# Fitting a nanobody to the helices and strands of TusB

A binder at this site has two kinds of chemistry to satisfy. Nonpolar side chains on the target's helices need to be shielded from water, while the backbone and polar side chains of the neighbouring strands need hydrogen-bond partners if they are buried. The target is the sulfurtransferase complex subunit TusB from a Candidatus Bathyarchaeota archaeon, and the binder is a 125-residue nanobody.

Target sequence: MNILGGVFLTDLLYFVTEKDPACITLASAHKNVDVGICLLQDAVYLGVQRQKDGAFNAAVKSGIPIYAAKRDVNLRGLEKLINSEIKLLDYSEIIDLVIKYNRVINM

Starting nanobody: QVQLVESGGGSVQAGGSLRLSCAASGRTSSILMVAWFRQAPGKERENVAVITWDDGGTYYAESVKGRFTISRDNAKNTVYLQMNSLKPEDTAVYYCAALAIEGETEYGQILRLYWGQGTQVTVSS

Predicted complex (target, then binder):
């Protein structure tokens, strides 16, 4: 929801490093905050999980942007398996993403 | 907190080389990655290179690949940007920035990007 002044109080980016869907659920639980999720390391496996009413699918349906480190996806051989809703970023692009968010939390 | 001081800027002719340094002090153990940015007159600031603190992974903007090298001296908490084959379009103020842990919450570690003051690089034809 937009607040007068054109910027909501927090734009919050979560770095998720563990292959635990509860991390996605927690990151997605915020209200009235523009949240983004960046999957790093083993968390990239969360972007390959099976079709169901899971935390990942719920976050996507809520319009939460989900990013993943291209390096981590490639190192695990997941290039063809990663969900097309995920935007793959190199680390230069990840740093640019950090600049766009007011706060970044490493889970 | 983390403080960053850039040095090594200056004037050089096209085709020349410069080596920039970014000296980190303070809570340097909290640094996760360091990046070089540049801002040319009338342009937006752009990321040039990144180095990850733990494994030394490196990333470069397409415009500088093969010409610039980012590296780190662990003993000195210093990151370097070796700039070779310089072109007039490389003229800019160069900034280093460190992504580092600022604090903690019940949800995880708060990260912040800390900036240096910048160093001028001028490449003449």
């Amino acid at each position: 929801m937009n607040i007068l002044g054109g910027v909501f109080l927090t734009d919050l980016l979560y770095f998720v490093t563990e292959k635990d869907p509860a991390c996605i659920t927690l990151a997605s639980a915020h209200k009235n905050v523009d949240v983004g999720i960046c999957l790093l390391q083993d968390a990239v496996y969360l972007g390959v999980q099976r079709q169901k009413d899971g935390a990942f699918n719920a976050a996507v349906k809520s319009g939460i942007p989900i990013y993943a480190a291209k390096r981590d996806v490639n190192l695990r051989g997941l290039e063809k398996l990663i969900n097309s809703e995920i935007k793959l970023l190199d680390y230069s692009e990840i740093i640019d993403l950090v600049i766009k968010y007011n706060r970044v939390i490493n889970m | 907190q983390v403080q960053l001081v850039e040095s090594g800027g200056g004037s050089v002719q096209a085709g020349g080389s410069l080596r920039l340094s970014c000296a980190a002090s303070g809570r340097t153990s909290s640094i996760l990655m360091v990046a070089w940015f540049r801002q040319a007159p009338g342009k937006e600031r752009e990321n040039v290179a990144v180095i990850t603190w733990d494994d030394g992974g490196t990333y470069y903007a397409e415009s500088v690949k093969g010409r610039f090298t980012i590296s780190r001296d662990n003993a000195k908490n210093t990151v370097y940007l070796q700039m070779n084959s310089l072109k007039p379009e490389d003229t800019a103020v160069y900034y280093c920035a460190a992504l580092a842990i600022e604090g903690e919450t019940e949800y995880g570690q708060i990260l912040r990007l800390y900036w240096g003051q910048g160093t001028q690089v001028t490449v003449s034809s």

Every structure and outcome here comes from computational prediction, and no binding has been measured. Numbering runs sequentially along each chain and follows no antibody scheme. Each candidate is compared with the parent sequence, the best design up to that point, and all substitutions are in the nanobody.

## The helical face

With M33F in CDR1, predicted binding is unchanged. Met33 rests against the target's Ile95, and the phenylalanine ring keeps that contact while also reaching Tyr91. Elsewhere, the nanobody's Leu99 picks up the target's Phe15 and its Tyr107 leaves the target's Leu26. Either nonpolar side chain seems to serve, and the parent sequence stays.

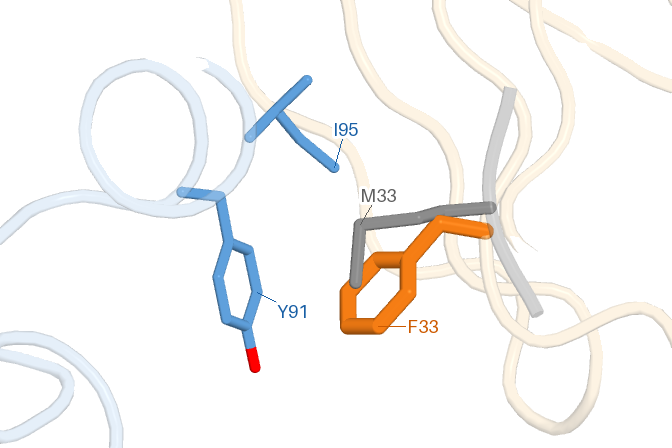
M33F beside the target's Tyr91 and Ile95, with the old side chain in gray, the new one in orange and target residues in blue. Dashes in these pictures mark polar contacts in a single prediction; a bond that most other predictions lack is treated as absent in the text.

Pairing D55S in CDR2 with T105N in CDR3 leaves computed binding about level. Asp55 forms a salt bridge with the target's Arg71, which serine hardly reaches. The nanobody's Thr105 has no lasting contact, and asparagine only grazes the target's Ile105. The salt bridge may be worth little because water competes for both charges. Neither substitution is kept.

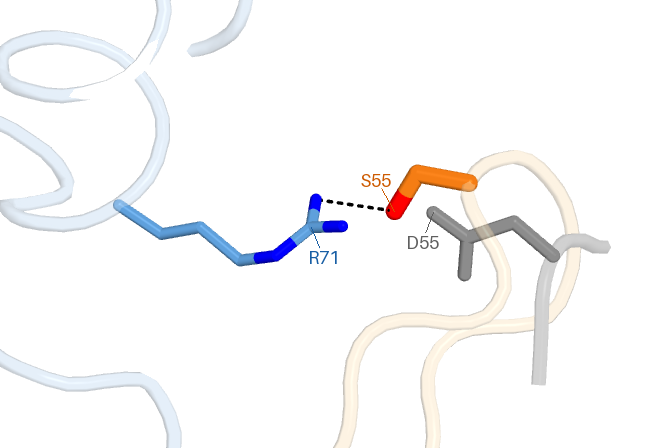
D55S beside the target's Arg71.

L99D in CDR3 brings a large predicted loss. Leu99 nestles against the target's Ile95 and Val98, whereas with aspartate the complex cannot be modelled reliably. The likely cause is a carboxylate forced to shed water beside hydrocarbon that offers it no partner.

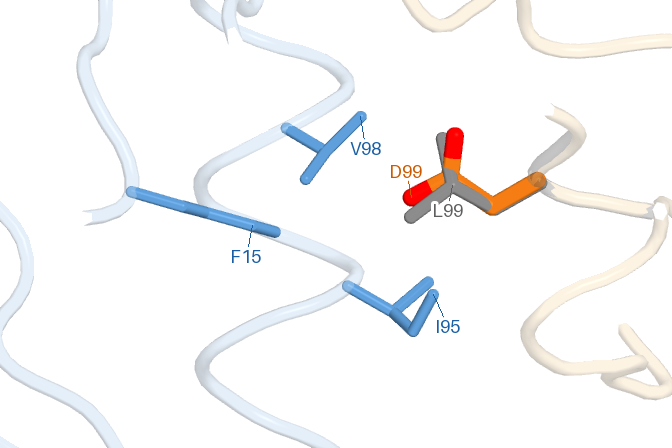
L99D, laid onto the parent's pose, with the target's Phe15, Ile95 and Val98.

## The CDR3 loop and the CDR2 rim

Q109T makes no real difference to predicted affinity. Gln109 in CDR3 hydrogen-bonds to the target's Asn106 through both its backbone and its side chain. Threonine retains only the backbone-to-backbone bond, suggesting that the side-chain bond is dispensable. The parent sequence stands.

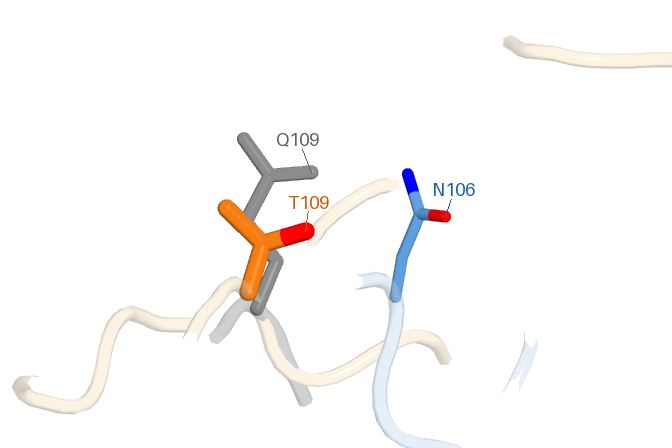
Q109T beside the target's Asn106.

Computed binding also holds steady when D55S is combined with Y59T, both in CDR2. The salt bridge to the target's Arg71 disappears again. Tyr59 lies against the target's Tyr91, while the smaller threonine touches Asp90 and Ser92 and hydrogen-bonds to the Tyr91 backbone. One set of contacts appears to replace another, and the pair is not adopted.

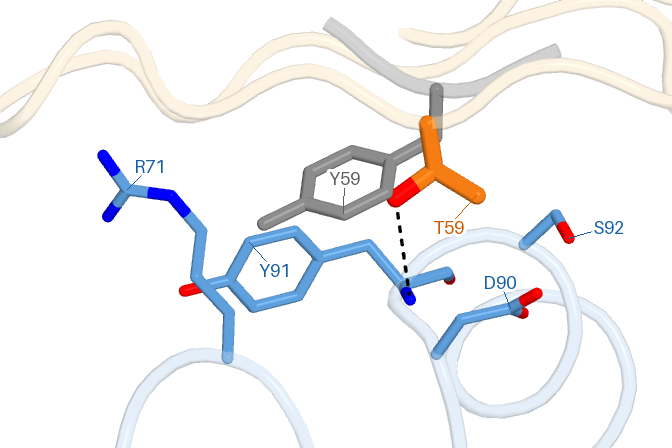
Y59T with the target's Arg71, Asp90, Tyr91 and Ser92.

Predicted affinity falls sharply with G108D and L111I in CDR3, and no dependable model of the complex emerges. In the parent, Gly108 just brushes the target's Ile105 and Asn106. Leu111 sits against the target's Phe15, Val104 and Asn106 and forms a backbone hydrogen bond with Val104. Aspartate could restrict a loop that needs glycine's flexibility, or isoleucine's branch near the backbone could spoil the fit. This candidate cannot separate the two.

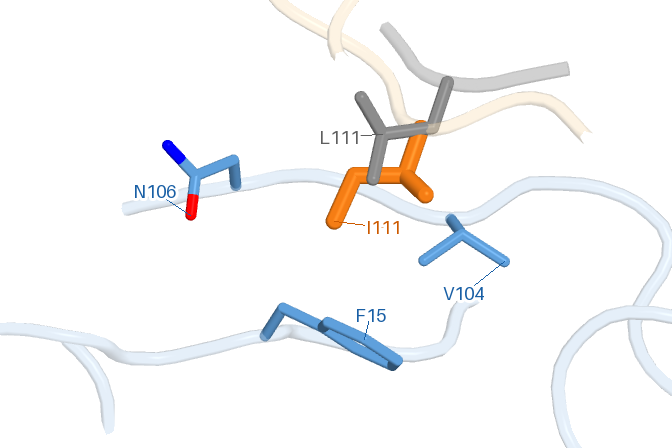
L111I with the target's Phe15, Val104 and Asn106.

For D55Q with Y107W, predicted binding is essentially the same. Glutamine gives up the salt bridge to the target's Arg71. In CDR3, Tyr107 touches the target's Leu26, but tryptophan only skims Ile105 and Met107, so the larger ring seems to find no snug place. The nanobody's Tyr59 adds a contact with the target's Ser92. Both substitutions are dropped.

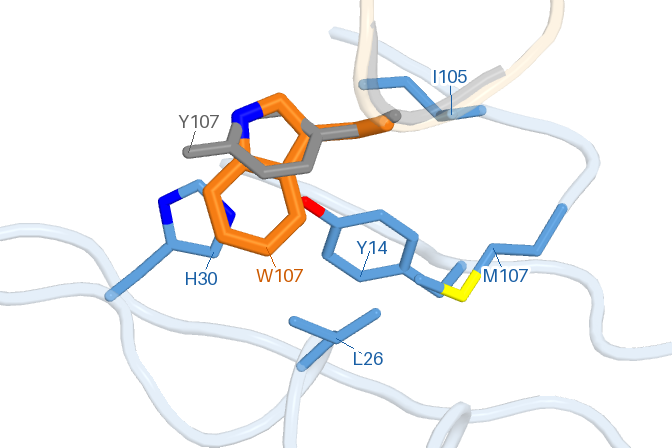
Y107W with the target's Tyr14, Leu26, His30, Ile105 and Met107.

Y107E yields a predicted gain. In place of tyrosine's contact with the target's Leu26, glutamate hydrogen-bonds to Tyr14 and His30 and lies against Tyr14 and Ile105. The nanobody's Leu99 also reaches the target's Phe15. A phenol and an imidazole can both donate hydrogen bonds to a carboxylate, which plausibly explains why an acid suits this spot better than either aromatic residue. This candidate becomes the parent sequence.

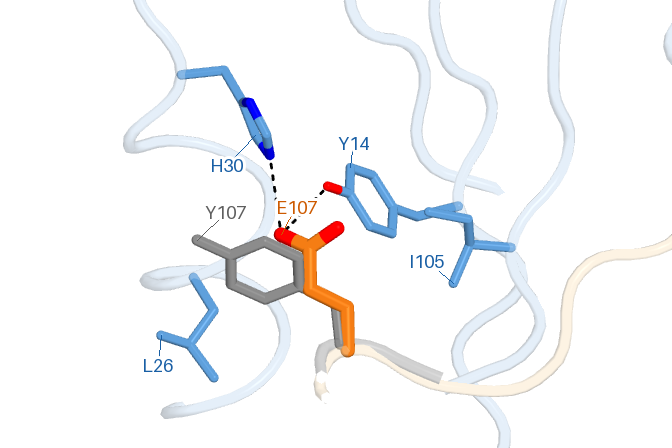
Y107E with the target's Tyr14, Leu26, His30 and Ile105.

With E107R and G108I, computed binding goes down steeply, and the nanobody has no convincing placement. Arginine cannot accept the hydrogen bonds that Glu107 makes with the target's Tyr14 and His30. Isoleucine adds bulk where Gly108 passes close to the target's Ile105, Asn106 and Met107. Either could be responsible, although both candidates that replace Gly108 fare badly.

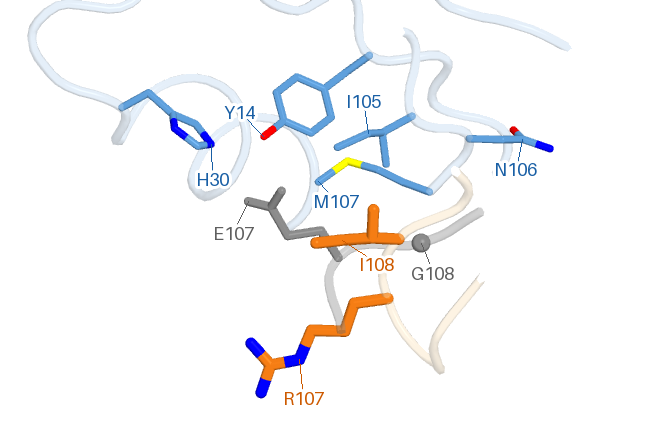
E107R and G108I, laid onto the parent's pose, with the target's Tyr14, His30, Ile105, Asn106 and Met107.

## The nonpolar centre

V50L in CDR2 together with L99V in CDR3 produces a large predicted loss. In the parent, Val50 meets the target's Tyr91 and Ser92, and Leu99 covers Phe15, Ile95 and Val98. The variant gives no trustworthy complex to inspect. Both substitutions preserve nonpolar character, so shape is the probable issue.

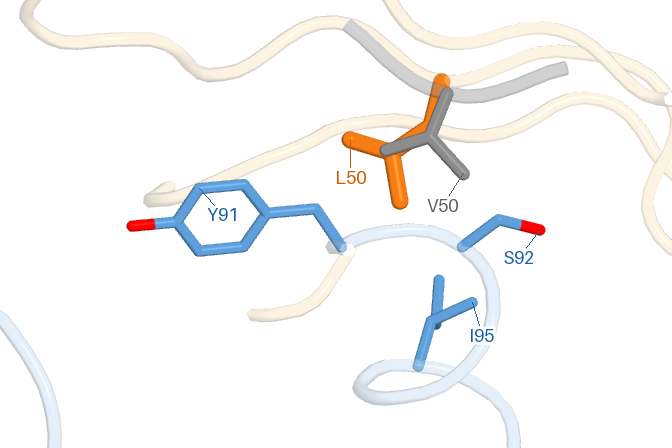
V50L with the target's Tyr91, Ser92 and Ile95.

With V50L alone, predicted binding is reduced, though less severely. Leucine keeps the target's Tyr91 but trades Ser92 for Ile95, and its extra length may sit awkwardly against the helix. The milder outcome suggests that L99V adds to the previous loss, perhaps because valine is too short to fill leucine's place. Val50 stays.

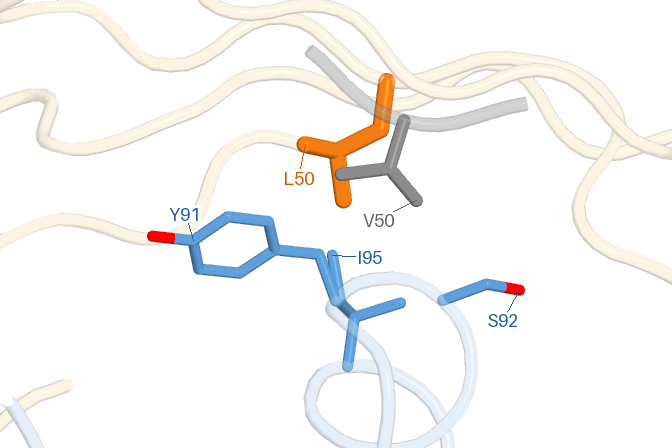
V50L on its own, with the target's Tyr91, Ser92 and Ile95.

Predicted affinity rises when M33F is joined by T52N in CDR2. Thr52 simply leans on the target's Tyr91, while asparagine keeps that contact and adds a hydrogen bond. Phe33 touches Tyr91 but loses methionine's contact with Ile95, and the framework's Trp115 leaves the target's Ile99. M33F is neutral in the earlier background, which points toward the new hydrogen bond, but T52N is never tested alone. Both enter the parent sequence.

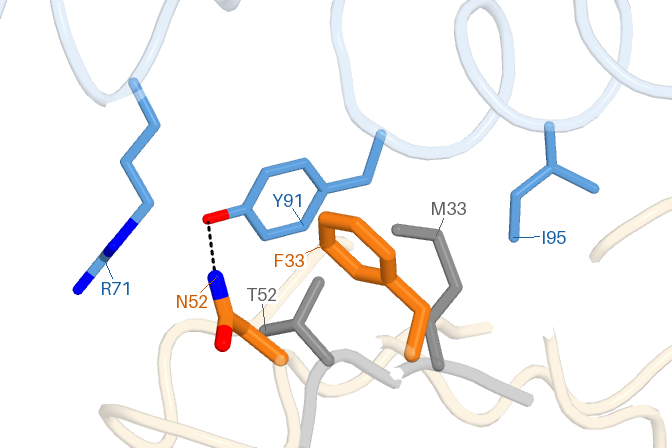
M33F and T52N with the target's Arg71, Tyr91 and Ile95.

L99Y with L111Y sends computed binding far down, leaving no reliable bound arrangement. Both parent leucines touch the target's Phe15, with Leu99 also on Val98 and Leu111 on Val104 and Asn106. Two bulky rings with polar tips probably overfill this shared space, though their separate effects are unknown.

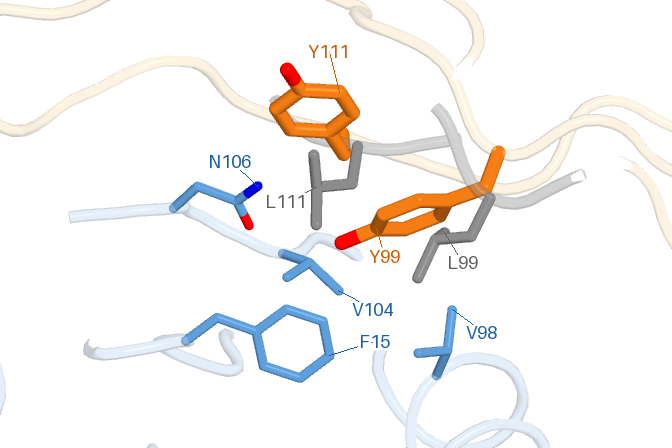
L99Y and L111Y with the target's Phe15, Val98, Val104 and Asn106.

For L111V and L113F in CDR3, predicted binding is greatly reduced. Valine keeps the backbone bond to the target's Val104 but no longer reaches Phe15. Leu113 touches only the target's Ile99, whereas phenylalanine spreads over Ile95 and Val98 too. Meanwhile, the nanobody's Glu107 loses its packing against the target's Tyr14 and Ile105, and its Asp55 comes near the like-charged Asp72 of the target. The pair may shift the whole fit, so broader contact at one position need not help.

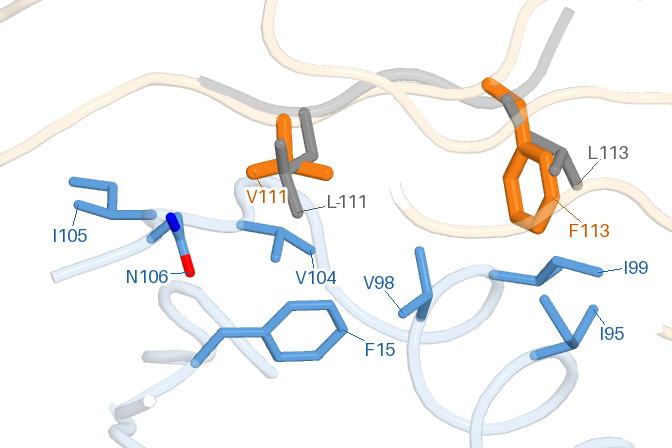
L111V and L113F with the target's Phe15, Ile95, Val98, Ile99, Val104, Ile105 and Asn106.

## The polar edges

Computed binding goes up with L32Y in CDR1 and Q109S in CDR3. Leu32 scarcely meets the target's Asn106, while tyrosine lies against it and forms a hydrogen bond. Ser109 keeps the backbone bond to Asn106 and loses glutamine's side-chain bond. Since Q109T loses that bond with no net effect, Tyr32 is the likelier contributor, although serine may help by making room. The parent sequence takes on both.

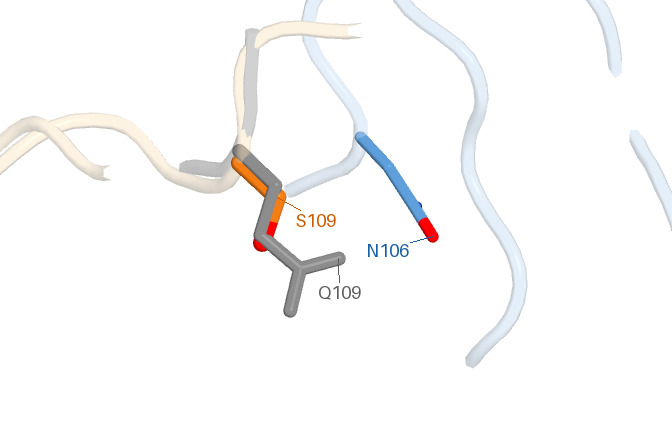
Q109S beside the target's Asn106.

G57L in CDR2 causes a steep fall in predicted affinity. Gly57 barely meets the target's Arg71 and Tyr91, and leucine presses against Arg71. The nanobody gains contacts from Phe33, Phe37 and Ile110, but its Asn52 loses the hydrogen bond to the target's Tyr91 and its Glu107 slips off the target's Ile105. A side chain here may distort CDR2 or nudge the nanobody out of position, so glycine remains.

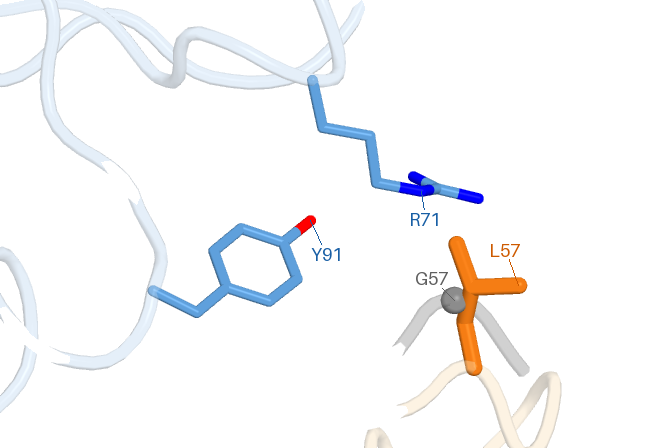
G57L with the target's Arg71 and Tyr91.

## The interface as a whole

The best design carries L32Y, M33F, T52N, Y107E and Q109S. Its complex is modelled with confidence, and its predicted binding is much improved over the start.

Final nanobody: QVQLVESGGGSVQAGGSLRLSCAASGRTSSIYFVAWFRQAPGKERENVAVINWDDGGTYYAESVKGRFTISRDNAKNTVYLQMNSLKPEDTAVYYCAALAIEGETEEGSILRLYWGQGTQVTVSS

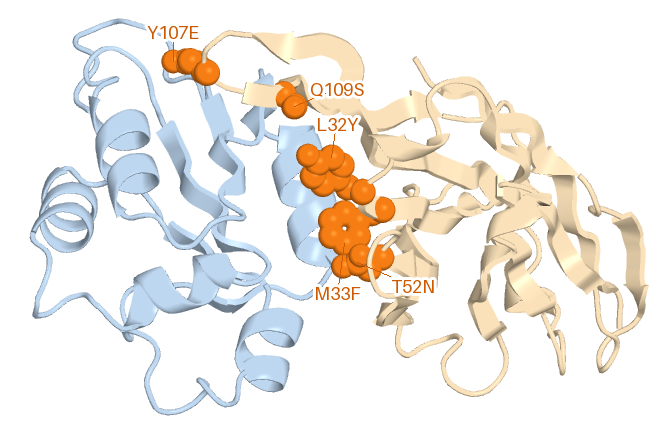
The final complex, with the target in pale blue, the nanobody in pale orange and side chains that differ from the start as orange spheres.

The predictions favor a closely fitted nonpolar centre. The nanobody's Leu99 and Leu111 cover the target's Phe15, Val98 and Val104, its Leu113 meets Ile99, and its Phe37 and Val50 meet Ile95. Backbone hydrogen bonds from nanobody positions 109 and 111 hold CDR3 against the target's Asn106 and Val104.

Around that centre, they favor polar side chains with specific partners: glutamate at 107 for the target's Tyr14 and His30, and probably asparagine at 52 for Tyr91 and tyrosine at 32 for Asn106. The framework's Asn47 also hydrogen-bonds to the target's Ser92. Nanobody positions 33, 55, 59 and 109 appear more tolerant, and the salt bridge to the target's Arg71 seems optional.

The predictions argue against a charge at nanobody position 99 and against leucine at 50 or 57. They also discourage replacing Gly108 or reshaping the leucines at 99, 111 and 113, although that evidence comes from paired substitutions.